A binder for this site on SorB, the cytochrome subunit of sulfite dehydrogenase from Pseudomonadota, faces a mixed chemical surface. Nonpolar side chains that favor burial lie beside acidic groups and loop backbone, which are costly to strip of water unless a polar partner is supplied. All structures and binding effects described here are computed, not measured.

Target sequence: MIHSLSRLGAFTAVTFALAAPAAFAQSNDEMLELGREVFLERAEPACGLCHTLADAETDGGIGPILDELQPSTDQVRLAVTLGVGPMQPYTDLSEEEIEALAFYVATVTGGTVSEEEEDAEAAE

Starting minibinder sequence: SPKAERFINLVEDLFFPGDSSPEARRAVLNSISEERLRRAWRLVFGDEDDFDEFYREFRRRFLQ

Here is the predicted structure of the unmutated complex.
């Protein structure tokens, strides 16, 4: 038991350690890229069919213009999970995809990003 | 509770950015399944702590 942590990656496990969690620890640019992909392609129906969002170059007119609405990350999270009137919930998106979508839309429109963890816990 | 209050405010802002009648609000809130509320709660707060207590009060107030 004393070796549970120190020896795991020493020998035979080394090869799997090369697939470091960095692939899951996304940078802001990777989050924006995934969020844009979710917005344009992964969401069914694609968000841009109904929404105007300048960064994604969409001009859908059924839903509100996102550049004017400037939704926060929490508002995007709720809208896609709960649905809003004619906008159905997106039950097939993963939590990672929803988080990336929320980050992307809020960031490119100027909405509030990650408000619950903002400067309120500023590092020392 | 502060988490429940914040969550209700987010939901109301999403569905009713202006004024709406209590009947219209109740109808919309009744359309939201527990499963979707639970998922939304988890995404906002990072866990499901206190959700069951919140949902019992939510049902009592809005889903009757």
């Amino acid at each position: 038991m004393i070796h549970s942590l120190s020896r795991l990656g020493a020998f035979t496990a080394v090869t799997f350690a090369l697939a470091a969690p960095a692939a899951f620890a996304q940078s802001n640019d990777e989050m924006l890229e995934l969020g844009r992909e979710v917005f344009l392609e992964r969401a069914e129906p694609a968000c841009g069919l109904c929404h105007t969002l300048a960064d994604a170059e969409t001009d859908g007119g059924i839903g509100p213009i996102l550049d004017e609405l400037q939704p926060s990350t929490d508002q995007v999270r709720l809208a896609v999970t709960l649905g809003v009137g004619p906008m159905q919930p997106y039950t097939d998106l993963s939590e990672e995809e929803i988080e990336a979508l929320a980050f992307y839309v809020a960031t490119v429109t100027g909405g509030t990003v990650s408000e619950e963890e903002e400067d309120a816990e500023a590092a020392e | 509770s502060p988490k429940a209050e914040r969550f209700i405010n987010l939901v109301e802002d999403l569905f009713f950015p202006g004024d709406s009648s209590p009947e219209a609000r109740r109808a919309v809130l009744n359309s939201i399944s527990e499963e979707r509320l639970r998922r939304a709660w988890r995404l906002v707060f990072g866990d499901e702590d206190d959700f069951d207590e919140f949902y019992r009060e939510f049902r009592r107030r809005f889903l009757q």

The binder has 64 residues, so every residue numbered above 64 belongs to the target. In the binder's first helix, Arg6 and Leu10 meet target Asp74, while Leu14 and Phe15 cover a patch running from Leu78 to Val84. Its third helix lies across target Thr81 and Leu82 and reaches Glu95, Ile98 and Glu99. Each candidate is made from the best design so far, the incumbent, and its mutations are carried forward only if it replaces that design.

## Candidate 1: position 17

The mutation is proline 17 to glycine, in a binder loop with no steady target contact. Predicted binding is about on par with the incumbent, so proline stays. Glycine makes no steady contact either, and binder Phe15 loses its contact with target Val84. The rigidity of proline seems to matter little here.

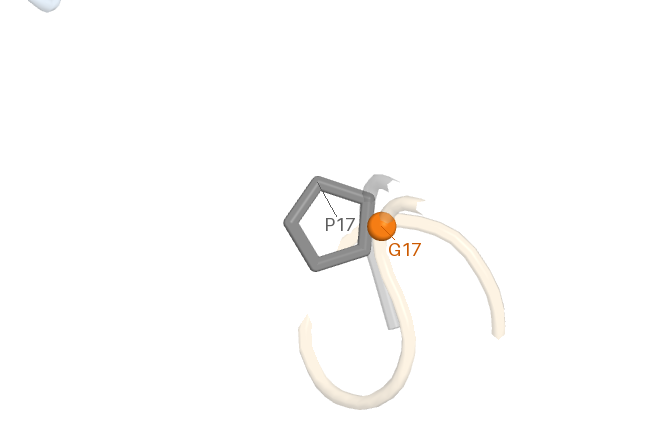
Proline 17 to glycine, with the old side chain gray and the new one orange; target residues, blue in close-ups, are too distant to be drawn here. Each close-up shows one of several predicted models, with close polar atoms joined by dashes; the text goes by what most predictions agree on, which may be fewer bonds.

## Candidate 2: positions 10 and 15

Two mutations alter the first helix: leucine 10 to valine and phenylalanine 15 to serine. Leu10 rests against target Asp74, and Phe15 covers Leu82, Gly83 and Val84. With both in place, the binder is predicted to underperform the incumbent. No reliable binding arrangement emerges. Both side chains shrink, so lost surface coverage is a plausible cause.

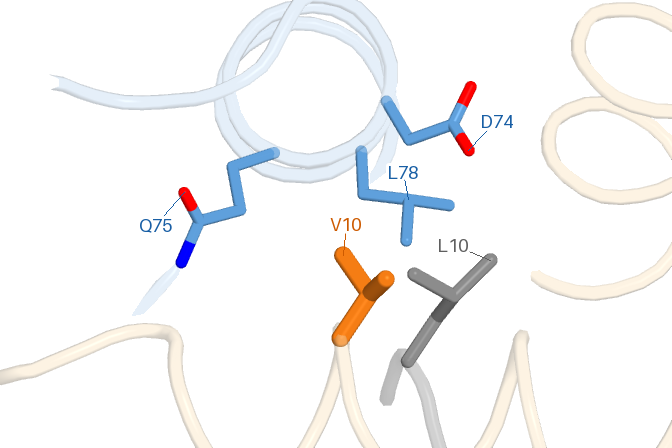
Leucine 10 to valine, beside target Asp74, Gln75 and Leu78.

## Candidate 3: positions 36 and 39

In the third helix, this candidate changes arginine 36 to tyrosine and arginine 39 to lysine. Arg36 contacts target Thr81, Leu82 and Pro89 and hydrogen-bonds to the Leu82 backbone; Arg39 contacts Thr81 and bonds to the Leu93 backbone. In the model, the pair renders the binder less sticky toward the target. Its placement becomes uncertain, possibly because the replacements cannot reproduce those backbone bonds.

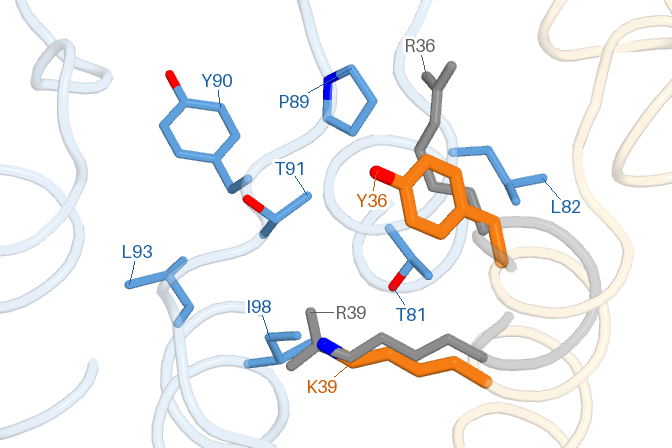
Arginine 36 to tyrosine and arginine 39 to lysine, near target Thr81, Leu82, Pro89 and Leu93.

## Candidate 4: positions 36 and 40

The mutations are arginine 36 to leucine and alanine 40 to glutamine, both at residues that touch target Leu82. In their presence, predicted binding is greatly diminished. The complex cannot be modelled with confidence. Leucine offers no side-chain hydrogen bond, and glutamine may be too large for the space that alanine occupies.

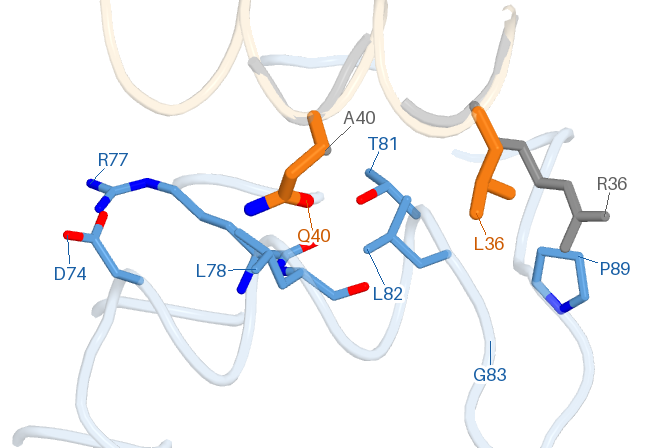
Arginine 36 to leucine and alanine 40 to glutamine, overlaid on the incumbent's pose near target Leu78, Thr81, Leu82 and Pro89.

## Candidate 5: positions 40 and 42

This candidate combines alanine 40 to threonine with arginine 42 to tyrosine. Ala40 sits against target Leu82, and Arg42 forms a salt bridge with Glu95. Binding is predicted to be far looser than the incumbent's. There is no dependable pose to inspect, but crowding by the branched threonine, loss of the charge pair, or both could be responsible.

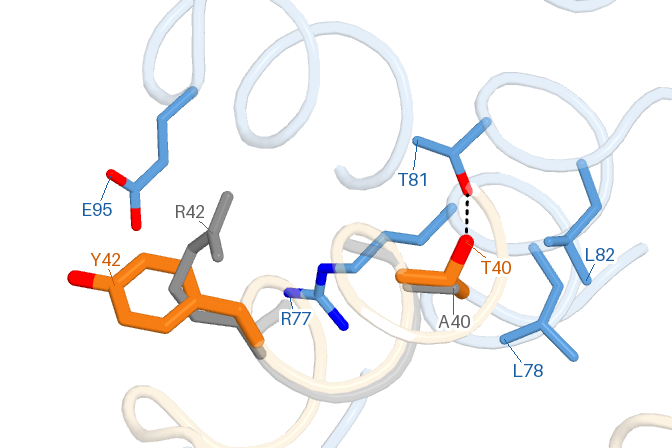
Alanine 40 to threonine and arginine 42 to tyrosine, with target Leu78, Leu82 and Glu95.

## Candidate 6: positions 12 and 39

The mutations are glutamate 12 to tryptophan and arginine 39 to tyrosine. Glu12, in the first helix, has no steady target contact, whereas Arg39 meets Thr81 and the Leu93 backbone. With these in place, the binder is predicted to outbind the incumbent, and both are carried forward.

Tyr39 gives up the backbone bond but lies against target Thr81, Glu95 and Ile98. Its broad ring plausibly covers their nonpolar carbons better than a flexible arginine does. Trp12 does not engage the target, although an indirect contribution cannot be excluded.

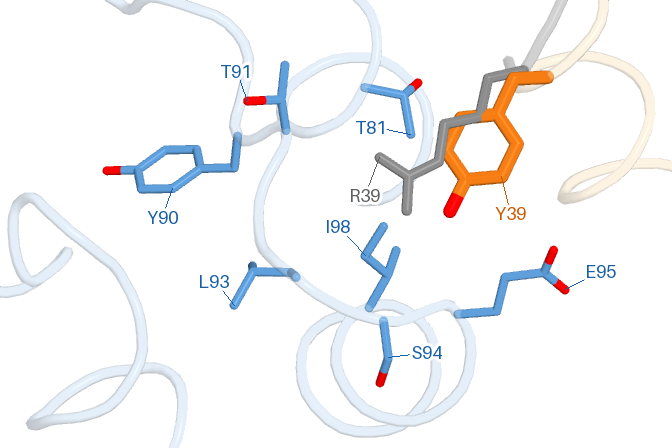
Arginine 39 to tyrosine, among target Thr81, Leu93, Glu95 and Ile98.

## Candidate 7: positions 39 and 42

This candidate changes tyrosine 39 to histidine and arginine 42 to lysine, altering the ring on target Thr81, Glu95 and Ile98 and the salt bridge to Glu95. The changes weaken the binder's modelled grip. Lys42 preserves the salt bridge, but His39 only grazes the tyrosine's partners, which suggests that the smaller, more polar ring is the likelier cause.

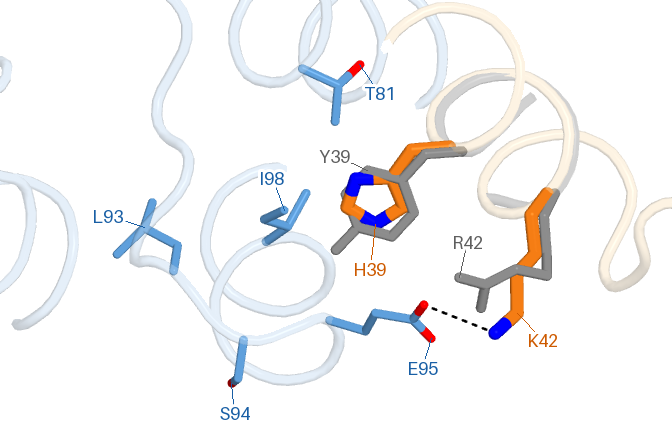
Tyrosine 39 to histidine and arginine 42 to lysine, facing target Thr81, Glu95 and Ile98.

## Candidate 8: position 43

The single mutation is leucine 43 to alanine, where the third helix contacts target Glu95 and Ile98. In its presence, computed binding falls sharply. The binder has no well-defined placement. A methyl group probably cannot reach the surface that leucine buries.

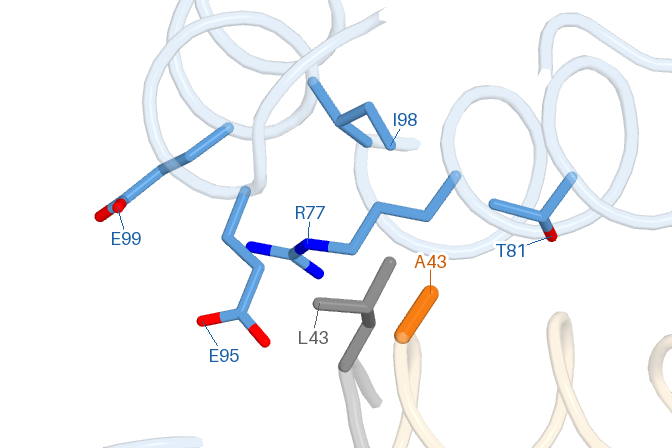
Leucine 43 to alanine, near target Glu95, Ile98 and Glu99.

## Candidate 9: position 36

Arginine 36 to tyrosine now appears alone. In this incumbent, Arg36 hydrogen-bonds to the backbone of target Thr81. The binder is expected to hold far more loosely, and no trustworthy pose results. The loss belongs to this mutation, and may reflect a bulky, rigid ring fitting poorly where a flexible polar chain can adapt.

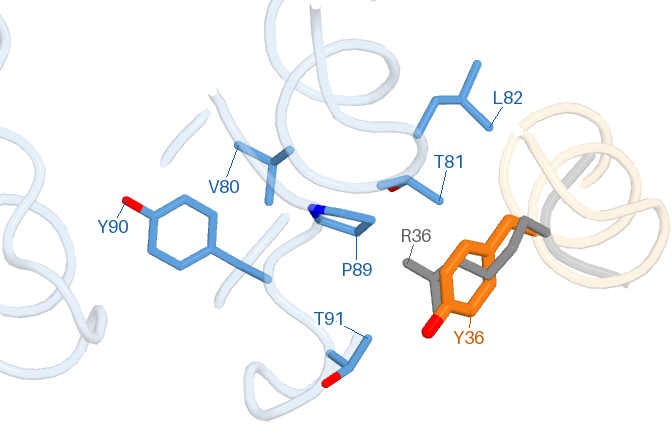
Arginine 36 to tyrosine, beside target Thr81, Leu82 and Pro89.

## Candidate 10: positions 10, 37, 40 and 44

The mutations are leucine 10 to phenylalanine, leucine 37 to phenylalanine, alanine 40 to tryptophan and valine 44 to leucine. Leu10 touches target Asp74 and Leu78, Leu37 touches Leu82, Ala40 meets both target leucines, and Val44 meets Asp74. With all four in place, the binder is predicted to fall far short of the incumbent. Its position on the target is unresolved. Every side chain grows, most of all at position 40, so the interface is probably overfilled.

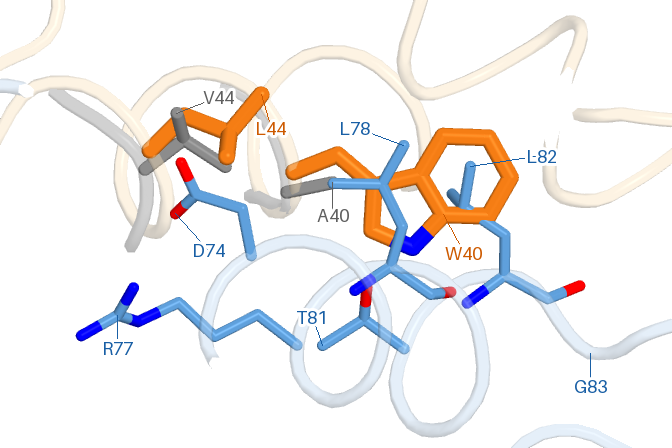
Alanine 40 to tryptophan and valine 44 to leucine, overlaid on the incumbent's pose near target Asp74, Leu78 and Leu82.

## Candidate 11: positions 36 and 39

This candidate pairs arginine 36 to glutamate with tyrosine 39 to leucine. Arg36 bonds to the target's Thr81 backbone, and Tyr39 covers Thr81, Glu95 and Ile98. In the model, the pair makes the binder less adherent. Glu36 only brushes Thr81, Leu82 and Pro89, while Leu39 retains Thr81 and Glu95 but misses Ile98. Reduced coverage and added negative charge near an acidic target may both contribute.

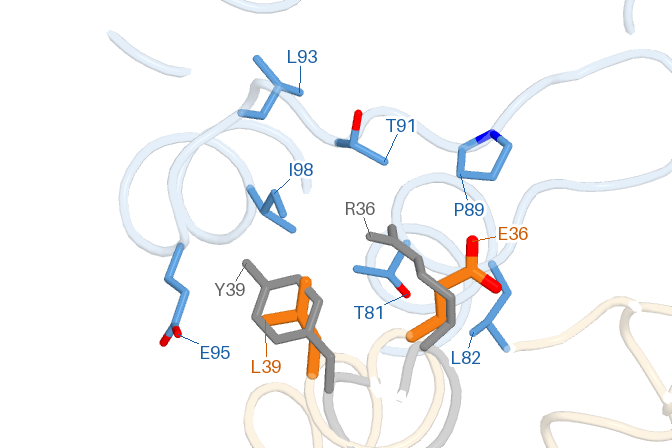
Arginine 36 to glutamate and tyrosine 39 to leucine, with target Thr81, Leu82, Pro89, Glu95 and Ile98.

## Candidate 12: position 39

The mutation is tyrosine 39 to asparagine, again at the contact with target Thr81, Glu95 and Ile98. With asparagine present, predicted binding is much reduced, and the bound geometry is uncertain. A short polar amide probably cannot span this patch, consistent with the thinner contacts of histidine and leucine.

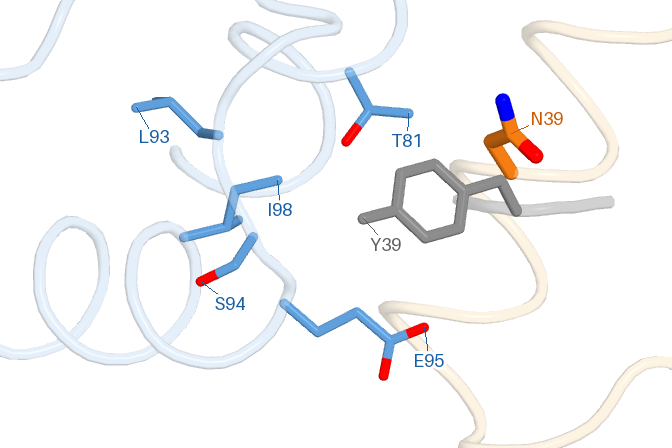
Tyrosine 39 to asparagine, opposite target Thr81, Glu95 and Ile98.

## Candidate 13: positions 15 and 62

The mutations are phenylalanine 15 to lysine and phenylalanine 62 to methionine. Phe15 lies on target Leu82 and Gly83; Phe62, in the fourth helix, has no steady target contact. Predicted binding is tighter, and this candidate becomes the incumbent.

Lys15 still contacts Leu82 and adds hydrogen bonds to the backbone of Leu82 and Gly83. Its amine plausibly satisfies carbonyl oxygens exposed where the target helix ends, which phenylalanine cannot do and serine may be too short to do. Binder Phe7 gains contact with Leu78 and Leu14 with Leu82, while Ala40 loses Leu78. Met62 stays off the interface, but its share of the gain is not isolated.

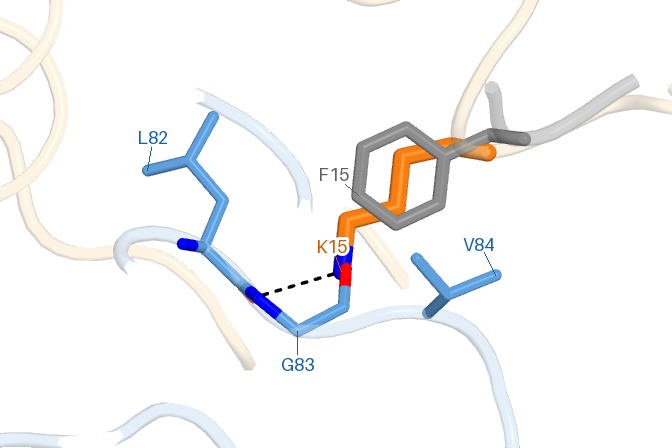
Phenylalanine 15 to lysine, beside target Leu82, Gly83 and Val84.

## Candidate 14: position 14

This candidate changes leucine 14 to phenylalanine, at a residue nestled among target Leu78, Ala79, Leu82 and Val84. With the ring in place, the binder is predicted to underperform the incumbent by a wide margin. Phe14 keeps Ala79 and Val84 and reaches Gln75, but loses both leucines. Binder Lys15 also stops resting on Leu82, although Arg36 settles against Thr81. The patch seems to suit leucine's branched shape better than a flat ring.

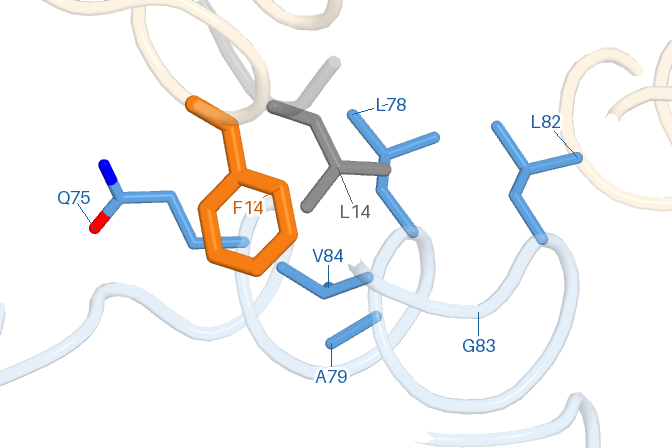
Leucine 14 to phenylalanine, among target Gln75, Leu78, Ala79, Leu82 and Val84.

## Candidate 15: position 7

The mutation is phenylalanine 7 to tryptophan, where the first helix touches target Leu78. In the model, it renders the binder far less sticky. No convincing docked structure is obtained. The larger indole may crowd Leu78 or disturb the binder's own helix packing.

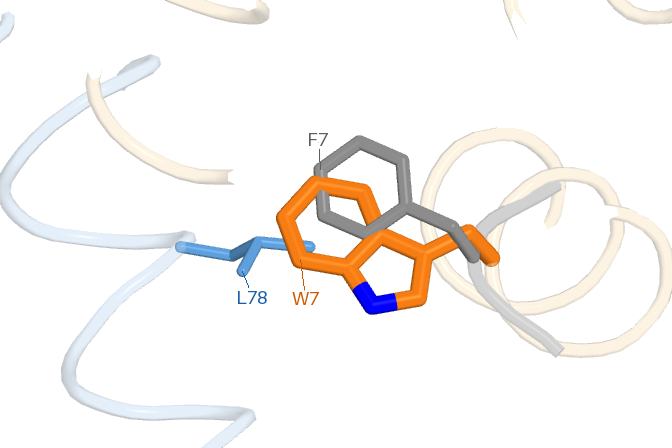
Phenylalanine 7 to tryptophan, overlaid on the incumbent's pose beside target Leu78.

## Candidate 16: position 45

Phenylalanine 45 to tyrosine adds a hydroxyl to a third-helix residue with no steady target contact. In its presence, predicted binding is enhanced, and the mutation is kept. Tyr45 makes no steady contact either, so the interface contacts do not explain the gain.

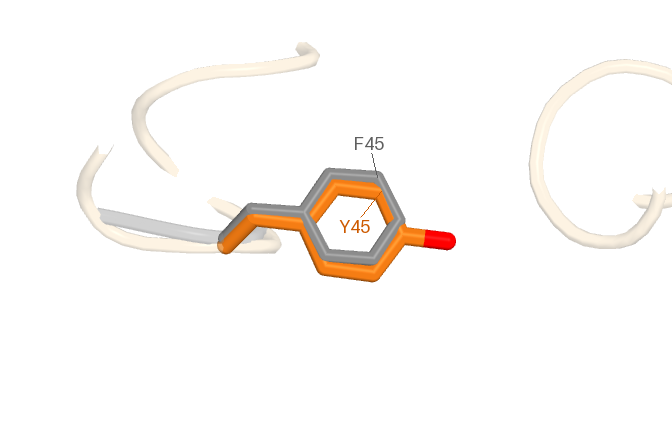
Phenylalanine 45 to tyrosine, with no target residue near enough to be drawn.

## Candidate 17: positions 2, 20, 29 and 36

The mutations are proline 2 to serine and serine 20 to proline in loops, leucine 29 to histidine in the second helix, and arginine 36 to glutamine. Of the old residues, only Arg36 steadily engages the target, through the Thr81 backbone. Binding is predicted to be tighter than the incumbent's, and all four are retained.

Gln36 only skims target Thr81, Leu82 and Pro89, and the other three make no steady contact. Binder Leu10 loses contact with Leu78, and Lys15 no longer lies against Leu82 but keeps its hydrogen bonds. These contacts do not account for the gain, though they indicate that arginine is dispensable at position 36 in this setting.

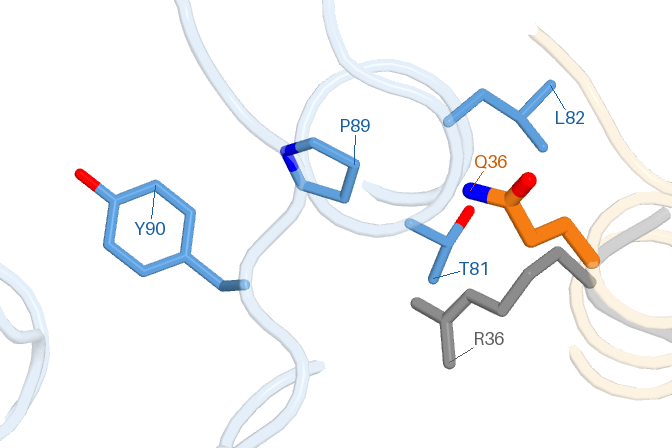
Arginine 36 to glutamine, near target Thr81, Leu82, Pro89 and Tyr90.

## The resulting design

Candidate 17 is the overall best, with predicted binding far stronger than that of the starting design and a confidently modelled interface. It carries Trp12 and Tyr39 from candidate 6, Lys15 and Met62 from candidate 13, Tyr45 from candidate 16, and its own Ser2, Pro20, His29 and Gln36.

Final sequence: SSKAERFINLVWDLKFPGDPSPEARRAVHNSISEEQLRYAWRLVYGDEDDFDEFYREFRRRMLQ

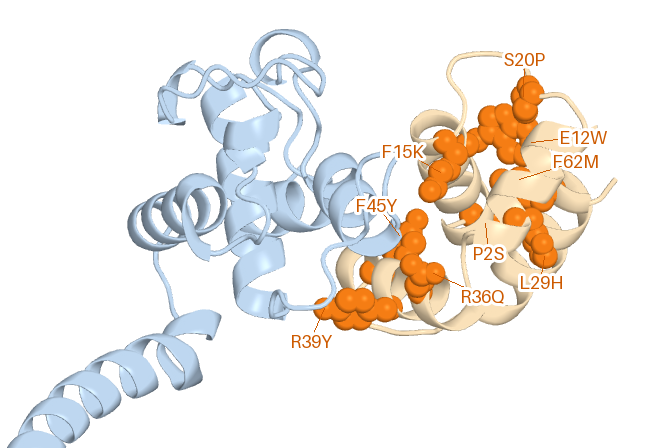
The whole final complex, with the target pale blue, the binder pale orange and side chains that differ from the start as orange spheres.

## What the target wants from a binder

The predictions favor a closely fitted nonpolar center. Binder Phe7 and Leu14 cover target Leu78, while Leu14, Leu37 and a small Ala40 surround Leu82. Alongside, a broad aromatic tyrosine at position 39 and a full-length leucine at 43 cover Glu95 and Ile98.

At the edges, the favored design supplies polar partners. Binder Arg6 pairs with target Asp74, which Leu10 and Val44 also touch, and Arg42 pairs with Glu95. A long hydrogen-bond donor at position 15 reaches the backbone of Leu82 and Gly83, and position 36 accommodates a flexible arginine or glutamine.

The predictions argue most directly against bulkier rings at positions 7 and 14, tyrosine at 36, and short side chains at 39 and 43. Enlarging Ala40 and placing an acid at 36 also look unfavorable, although both are seen only in combination with other mutations.